Substitutions in a nanobody against an AP complex sigma subunit

A cysteine in a surface loop marks this site on the AP complex subunit sigma from Prymnesiophyceae, with hydrophobic side chains and acidic helix residues around it. All structures and binding outcomes here come from a prediction model, and none has been measured in an assay.

Target: MILAISIINNFGKCRFIKLYREHMAEQQQQIVVKELFSTLNTRPDGVCNFIDASKWFGKGARIVYRQYATLYFIFAIDASESELGILDLIQVMVEALDRNFKNVCELDIIFNVEQVHWVVDEMVVGGMVAETNMNDILDAVESQARLARQEQGIGNGGVGAQGQPPSF

Starting nanobody: QVKLQQSGGGLVQPGGSLRLSCAASESISSSSNFGWYRQAPGNQRELVATIQANGNTIYADSVKGRFTISRDNAKNTVYLQMNNLEPGDTAVYYCNLVKRKKGFGGNEYWGQGTQVTVSS

The two are predicted to dock like this:
């Protein structure tokens, strides 16, 4: 089971967090993020991408992460998940974000965290991997984006009850 | 390589105003994002303001309503207008340019830094 997903920058700022197993108060989340970043920031280059996470998530928990430029993509998992499988899932997530935002950068995450949730929610449902096919992920995200534009067009445009047709 | 040359800054009294400039050595096309960051002694660098390729702007809560980011594409220059300056705004200010590439692979460029000091 995937316990949590997070994106943290190289200054320790949390850009995205989602929890699947347990509710954690926002103050507790900030403590975990701060401690995790401190651990990541002190690791030498070239060490493995796996960290014991038992102090945050209980016995057998692991952190699996990959760094892409200024961002750490971080998965907390229990003993039932494959660490190597999660490394591959991180690559799928990054590629999905890149195709969604077209030459993705950190500021796209900052400005559009709802869309990051759409990508993540297609891939992982209730802590279980649900979708890894890129076309299916992107089709679902595009459908959500179209619906969101119709709602914004109605609210922003003020021209009537009916939004514009999808343009993607 | 893109070079960012900053200008402006200096010493100002509380309630005063300054305008920071950052000139890019290349065209700042519609595919580039600009930001201003600051770092006070003993603190981590923080985002102050950003202007996206599409013109969208975001400001840190601490500067909202007092600072304005703008750009002049013809001059390849981005500006930060800082009004009603407070001692808490004292920091080194850095401009930042991101040229976008696949998979977070974009190049990021930083200006040399400009000291802003607000002394009461």
């Amino acid at each position: 089971m995937i316990l949590a997903i997070s994106i943290i920058n190289n200054f320790g700022k949390c850009r995205f967090i989602k929890l699947y197993r347990e509710h954690m108060a926002e103050q507790q989340q900030q403590i975990v993020v701060k401690e995790l970043f401190s651990t990541l920031n002190t690791r030498p280059d070239g060490v493995c991408n796996f960290i014991d996470a038992s102090k945050w998530f209980g016995k057998g928990a692991r952190i699996v992460y990959r760094q892409y430029a200024t961002l750490y993509f971080i998965f907390a998992i229990d003993a039932s998940e494959s660490e190597l499988g999660i490394l591959d899932l991180i690559q799928v997530m990054v590629e999905a974000l890149d195709r969604n935002f077209k030459n993705v950068c950190e500021l796209d995450i900052i400005f559009n965290v709802e869309q990051v949730h759409w990508v993540v929610d297609e891939m992982v449902v209730g802590g279980m991997v649900a979708e890894t096919n890129m076309n299916d992920i992107l089709d679902a995200v595009e459908s959500q984006a179209r619906l969101a534009r119709q709602e914004q067009g109605i609210g922003n445009g003020g021209v009537g009850a009916q939004g514009q047709p999808p343009s993607f | 390589q893109v070079k960012l040359q900053q200008s402006g800054g200096g010493l100002v009294q509380p309630g005063g105003s300054l305008r920071l400039s950052c000139a890019a050595s290349e065209s700042i096309s519609s595919s580039s994002n600009f930001g201003w960051y600051r770092q006070a002694p003993g603190n981590q660098r923080e985002l102050v303001a950003t202007i996206q390729a599409n013109g969208n702007t975001i400001y840190a809560d601490s500067v909202k309503g007092r600072f304005t980011i703008s750009r002049d594409n013809a001059k390849n220059t981005v500006y930060l207008q800082m009004n009603n300056l407070e001692p808490g705004d004292t920091a080194v200010y850095y401009c930042n340019l991101v040229k976008r590439k696949k998979g977070f692979g974009g190049n990021e460029y930083w200006g040399q830094g400009t000291q802003v000091t607000v002394s009461s």

Numbering runs sequentially along each chain, not by an antibody scheme. At the start, the binder's Phe104 in CDR3 rests against that cysteine, Cys105, and against target Tyr68, Leu71, Phe73, Val94, Val104 and Ile109, pairing backbones with Val104. Binder Arg100 forms a salt bridge with target Asp108, while CDR2 covers target Leu107 and Phe111. All substitutions are in the binder, and each mutant is compared with its parent, the best design so far.

N33D+Q52I+F104Y scores far below the starting design. No reliable pose emerges, so the new contacts are unknown. Tyrosine would bring a hydroxyl into the hydrophobic cluster around binder Phe104, and aspartate a charge beside target Leu107. Either could be costly, but the substitutions cannot be separated.

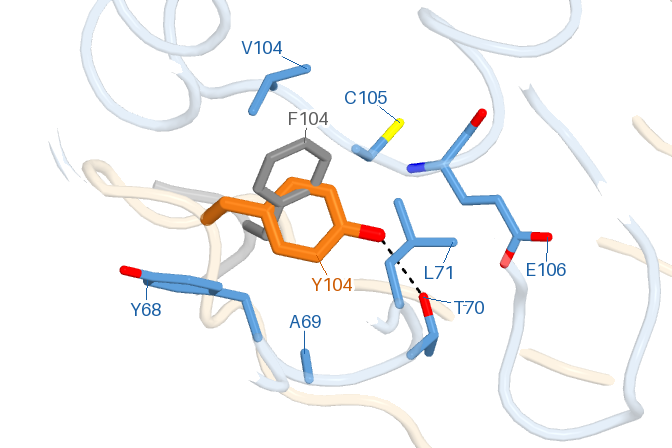
F104Y, with the old side chain in gray, the new one in orange and target residues including Tyr68, Leu71 and Val104 in blue. These views use one predicted model apiece and draw its polar contacts as dashes; some don't hold up in repeat predictions, and the text doesn't count them.

With F34L+Q52N+R100K, the modelled interface deteriorates, and the binder has no dependable placement. In the parent, Phe34 makes no lasting target contact, Gln52 lies against target Phe111, and Arg100 hydrogen bonds to the target backbone from Phe101 to Asn103. Which change does the damage is unclear.

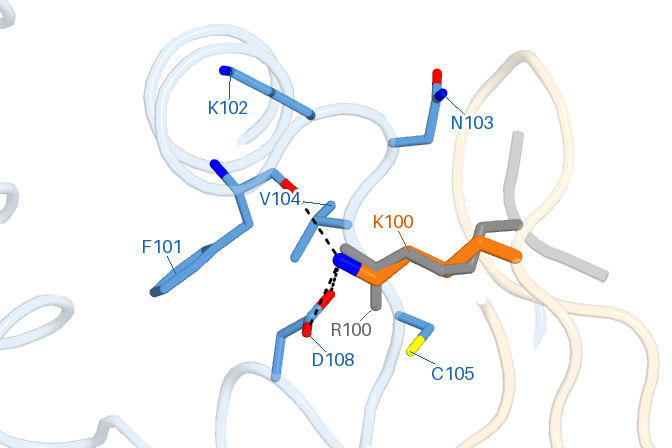
R100K beside target Phe101 through Cys105 and Asp108.

Q52N alone scores level with the parent and is not kept. The shorter amide still reaches target Phe111, and binder Ile58 picks up target Ile110. Glutamine's extra length appears dispensable here.

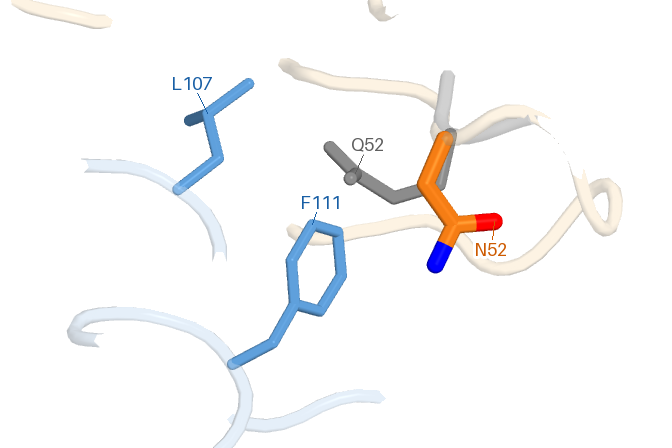
Q52N with target Leu107 and Phe111.

N33I is expected to enhance affinity. In CDR1, Asn33 only grazes target Cys105 and Leu107, whereas isoleucine settles against Leu107, plausibly a better match for that nonpolar side chain. The pose shifts, bringing binder Leu47 onto target Phe111 and binder Val98 onto Cys105. Arg100 gives up its hydrogen bond to the target's Lys102 backbone and its packing against Asn103. This mutant becomes the parent.

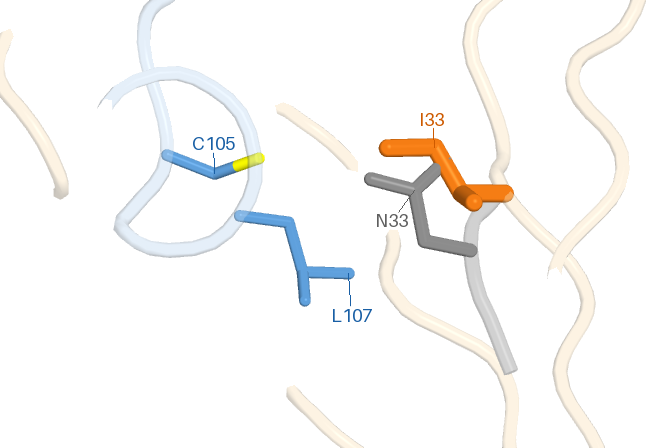
N33I with target Cys105 and Leu107.

R100K leaves predicted affinity about where it was. Lysine preserves the salt bridge to target Asp108, moves the backbone hydrogen bond from target Asn103 to Phe101, and lies along Asn103 and Cys105. Either long, positive side chain seems to serve, and the parent keeps arginine.

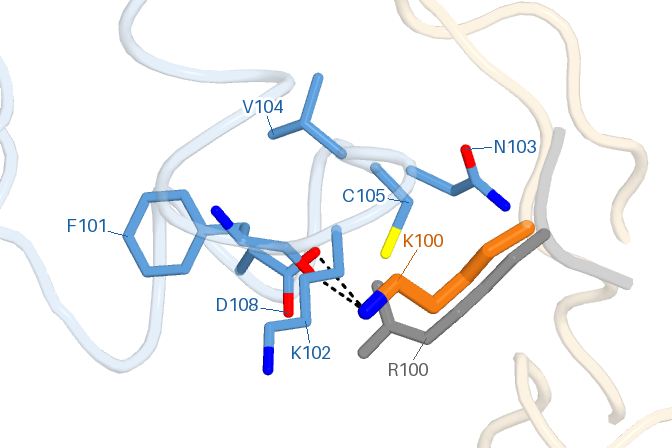
R100K among target Phe101, Asn103, Cys105 and Asp108.

S31L scores far below the parent. Ser31 in CDR1 has no persistent target contact, and leucine merely brushes target Asn103. These contacts do not explain so large a drop.

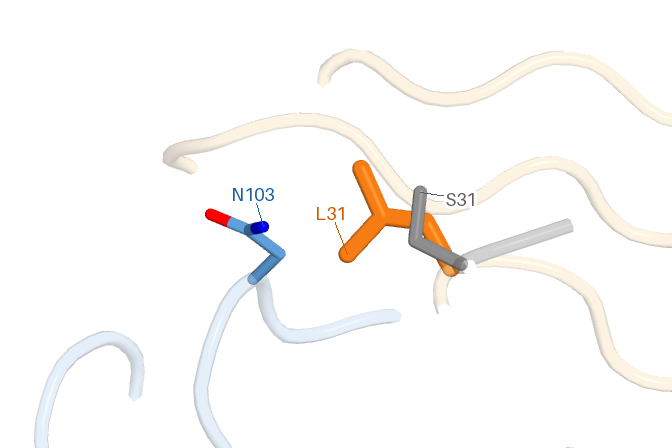
S31L near target Asn103.

S31L+R100K+K102P comes out roughly even with the parent, which stays. Binder Lys100 holds target Asp108 and hydrogen bonds to the target backbone at Phe101 and Lys102. At binder position 102, proline trades a backbone hydrogen bond with target Asn103 for packing against it. Leu31 remains at the fringe, yet the earlier drop is absent, suggesting that its effect depends on the CDR3 sequence.

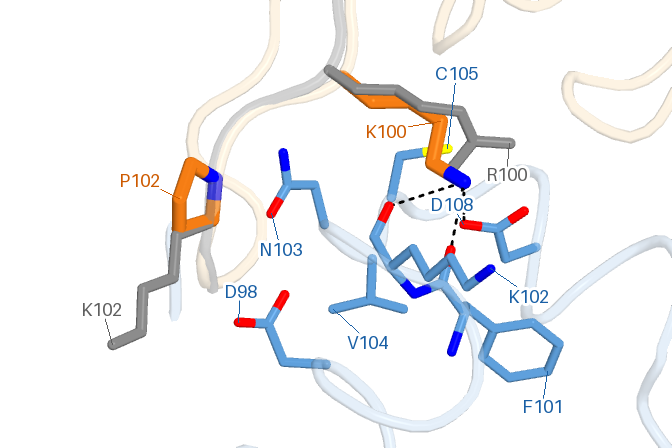
R100K+K102P with target Asp98, Phe101, Asn103 and Asp108.

With R100K+K102P+G103L, the modelled interface improves. Binder Gly103 offers only a backbone hydrogen bond to target Asp98. Leucine keeps it and adds a side chain lying across Val94, Glu95 and Asp98 on the target helix. Lys100 retains the salt bridge, and Pro102 rests on target Asn103. Added helix coverage and a stiffer loop are plausible reasons, though G103L is not tested alone. All three substitutions pass into the new parent, joining N33I.

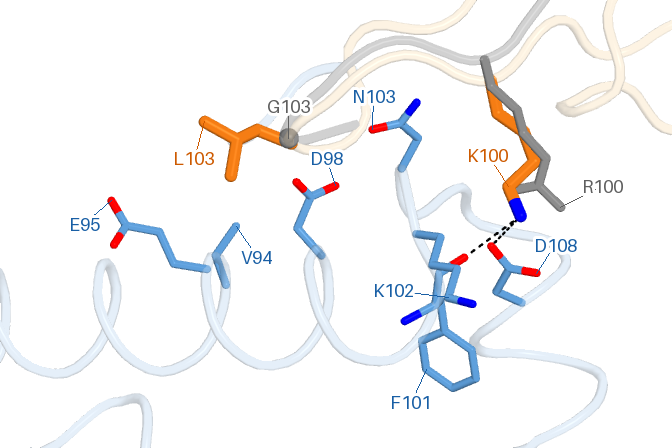
R100K+G103L with target Val94, Glu95, Asp98 and Asp108.

K100T+P102S+L103H is expected to reduce affinity sharply, and the model cannot place it with confidence. Threonine lacks the charge and reach to pair with target Asp108, serine removes proline's restraint, and histidine is more polar than the leucine on the helix. Any of these could contribute.

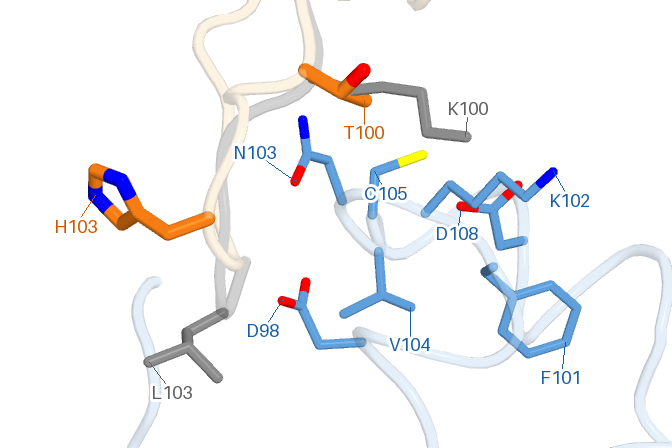
L103H+K100T laid onto the parent's pose, with target Asp98, Asn103 and Asp108.

S31R makes the modelled interface deteriorate severely. The parent's serine only skims target Asn103, and the mutant has no trustworthy pose. A bulky cation might sit poorly near target Lys102, but no contact confirms that.

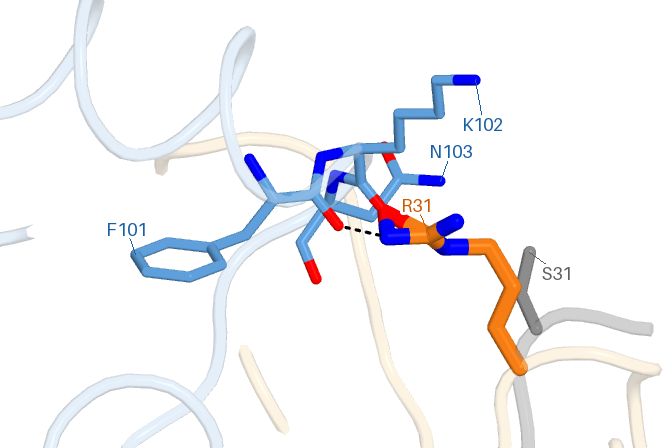
S31R with target Phe101, Lys102 and Asn103.

For S31T+K100R+L103Y, predicted affinity is essentially unchanged. Tyr103 covers the same target helix residues as leucine and adds a hydrogen bond to Glu95. Arg100 maintains the salt bridge, and Thr31 makes no stable contact. An aromatic ring evidently fits at binder position 103, but the combination offers no gain and is not carried forward.

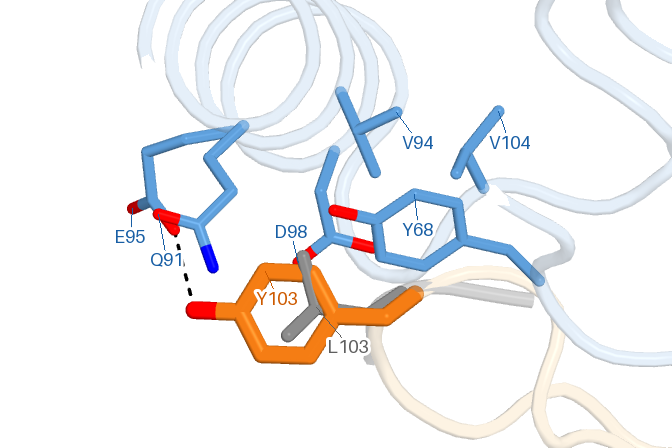
L103Y with target Val94, Glu95 and Asp98.

L103D scores far below the parent. The backbone hydrogen bond to target Asp98 survives, but packing along the helix is lost and the new carboxylate sits close to that of Asp98. As a single substitution, it shows that this side chain matters, probably through both charge repulsion and lost coverage.

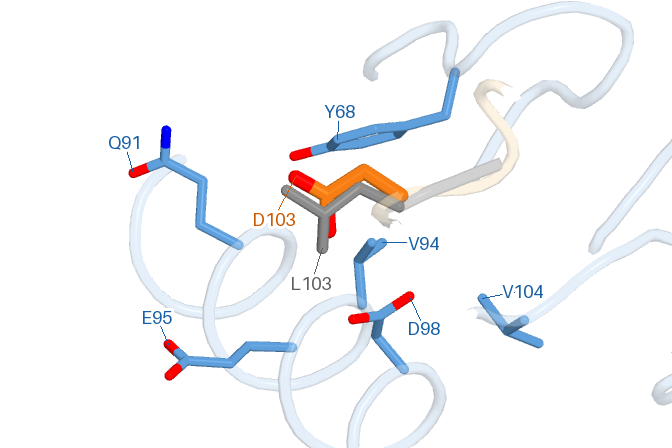
L103D with target Val94, Glu95 and Asp98.

With I33Q+I58Q+V98E, expected affinity falls steeply, and no convincing pose is found. In the parent, these positions touch target Leu107, Phe111 and Cys105, respectively. Burying amides and a carboxylate against such nonpolar partners would strip away their water with little in return, a likely explanation for the group's result.

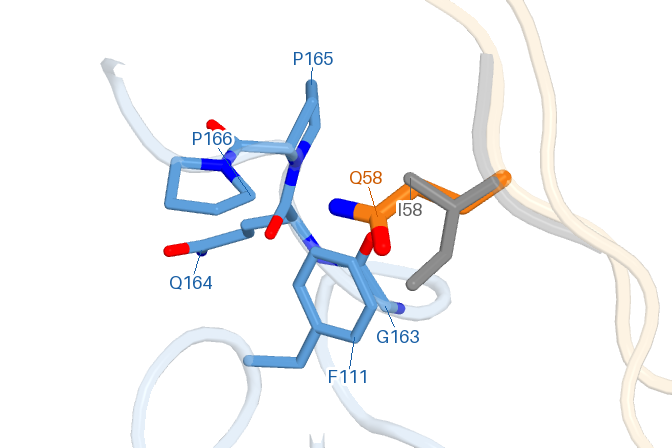
I58Q laid onto the parent's pose, with target Phe111 and Gly163 through Pro166.

I33L+V98A+L103F scores below the parent. Leu33 still meets target Leu107, and Phe103 retains the helix contacts, but Ala98 only just reaches target Cys105 and Leu107, whereas valine sits against the cysteine. The smaller side chain is the most visible loss, although the other changes in shape may also count.

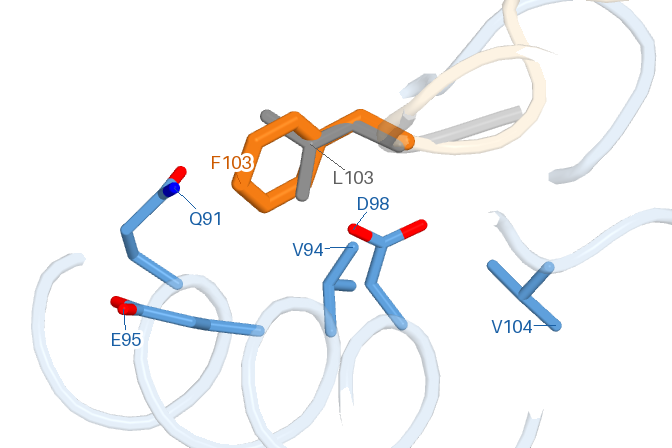
L103F with target Gln91, Val94, Glu95 and Asp98.

Under I33D+I58F+K100Y, the modelled interface deteriorates greatly, leaving the pose uncertain. Aspartate would face target Leu107, tyrosine cannot form the salt bridge to target Asp108, and phenylalanine needs more room beside target Phe111. The first two look like chemical mismatches, but neither is isolated.

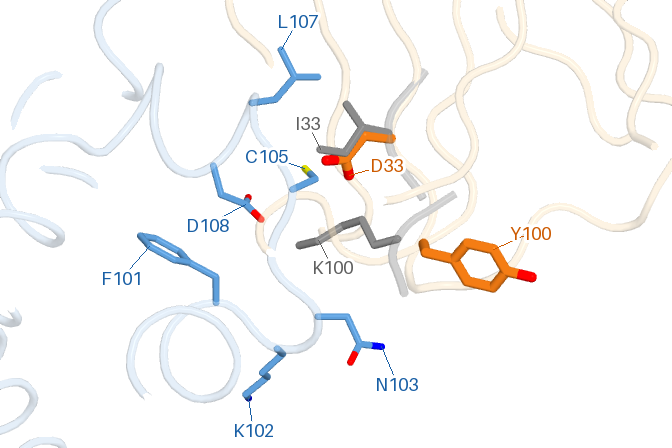
K100Y+I33D laid onto the parent's pose, with target Cys105, Leu107 and Asp108.

N56Q+I58L+P102K is expected to reduce affinity. Binder position 56 has no regular partner either way, and Leu58 keeps target Phe111 while adding Gln162. The lysine at binder position 102 only brushes target Asp98 and Asn103, where proline lay against Asn103. Losing that packing or proline's rigidity may be responsible.

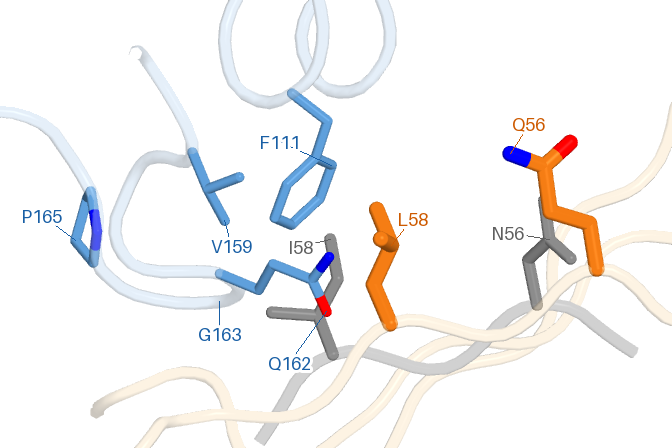
I58L+N56Q with target Phe111, Gln162 and Pro165.

I33K+K100R+K101R scores far below the parent. The binder adopts a different pose, in which Lys33 leaves target Leu107, takes over the Asp108 salt bridge and bonds to the target's Lys102 backbone. Arg100 is left grazing target Asn103, while Arg101 pairs with target Glu95 and Asp98. The new salt bridges apparently do not make up for the arrangement they replace.

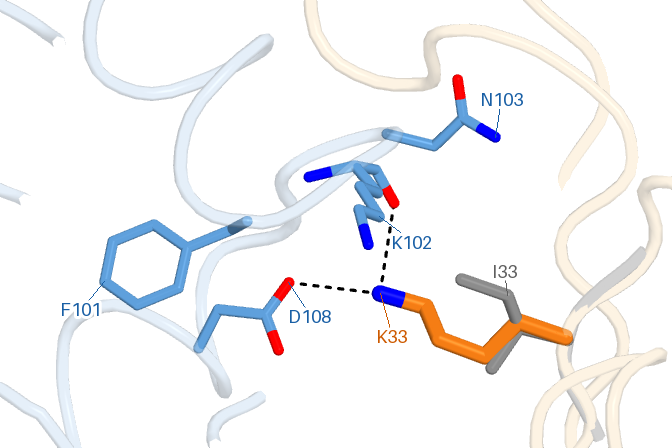
I33K with the parent laid onto the mutant's pose, beside target Phe101, Lys102, Asn103 and Asp108.

With S31L+N54R+K101L, the modelled interface improves, and all three are kept. Leu31 lightly touches target Lys102 as well as Asn103. Arg54 just reaches target Asn100, where the original asparagine had no partner, and Leu101 skims target Asp98, Asn103 and Val104 much as lysine did. Such faint contacts do not explain the gain, particularly since S31L alone scores poorly in an earlier parent.

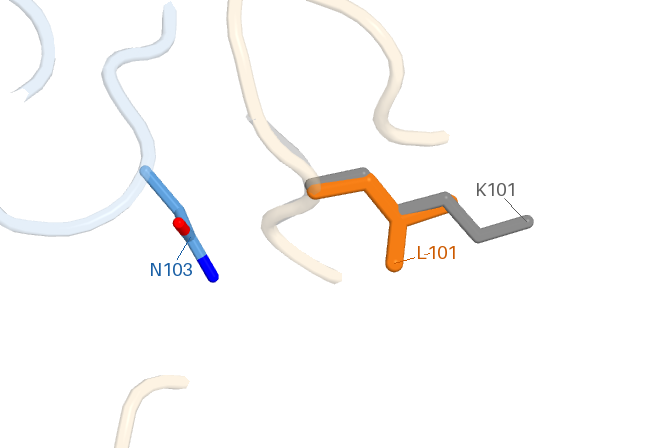
K101L near target Asn103.

This last mutant is the best design overall. It carries S31L+N33I+N54R+R100K+K101L+K102P+G103L, scores far above the start and has a confidently predicted interface.

Final nanobody: QVKLQQSGGGLVQPGGSLRLSCAASESISSLSIFGWYRQAPGNQRELVATIQARGNTIYADSVKGRFTISRDNAKNTVYLQMNNLEPGDTAVYYCNLVKKLPLFGGNEYWGQGTQVTVSS

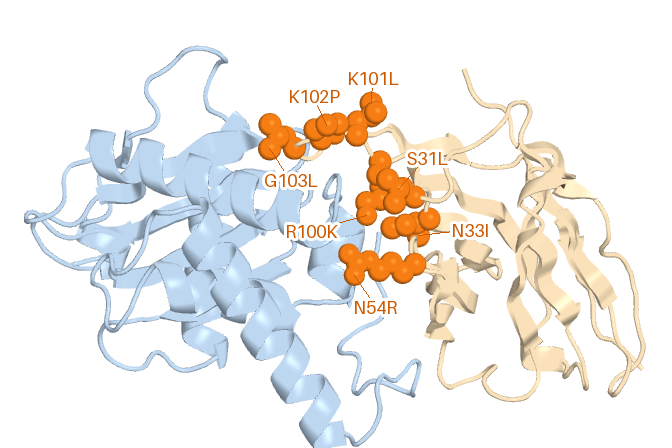
The final complex, with the target in pale blue, the binder in pale orange and side chains that differ from the start as orange spheres.

The predictions favor a mostly hydrophobic binding surface with a well-placed positive charge. Binder Phe104 occupies the cluster around target Leu71, Phe73, Val94 and Ile109 and pairs backbones with Val104, though its only replacement is tested alongside other changes. Aliphatic side chains at binder positions 33 and 98, here isoleucine and valine, cover target Leu107 and Cys105. Binder Leu47, Thr50, Gln52 and Ile58 surround target Phe111, and framework Tyr37 and Leu47 also meet the target's tail at Phe168 and Pro165, respectively.

In CDR3, the models favor lysine or arginine at position 100 to pair with target Asp108, and a sizeable uncharged residue such as leucine or tyrosine at 103 to cover the helix, with proline at 102 as part of that combination. They argue against aspartate at 103 and, less directly, against polar or charged residues at 33, 58 and 98 or a neutral one at 100. Binder position 31 makes little contact yet can change the prediction greatly, so a substitution there needs checking in the exact sequence that will carry it.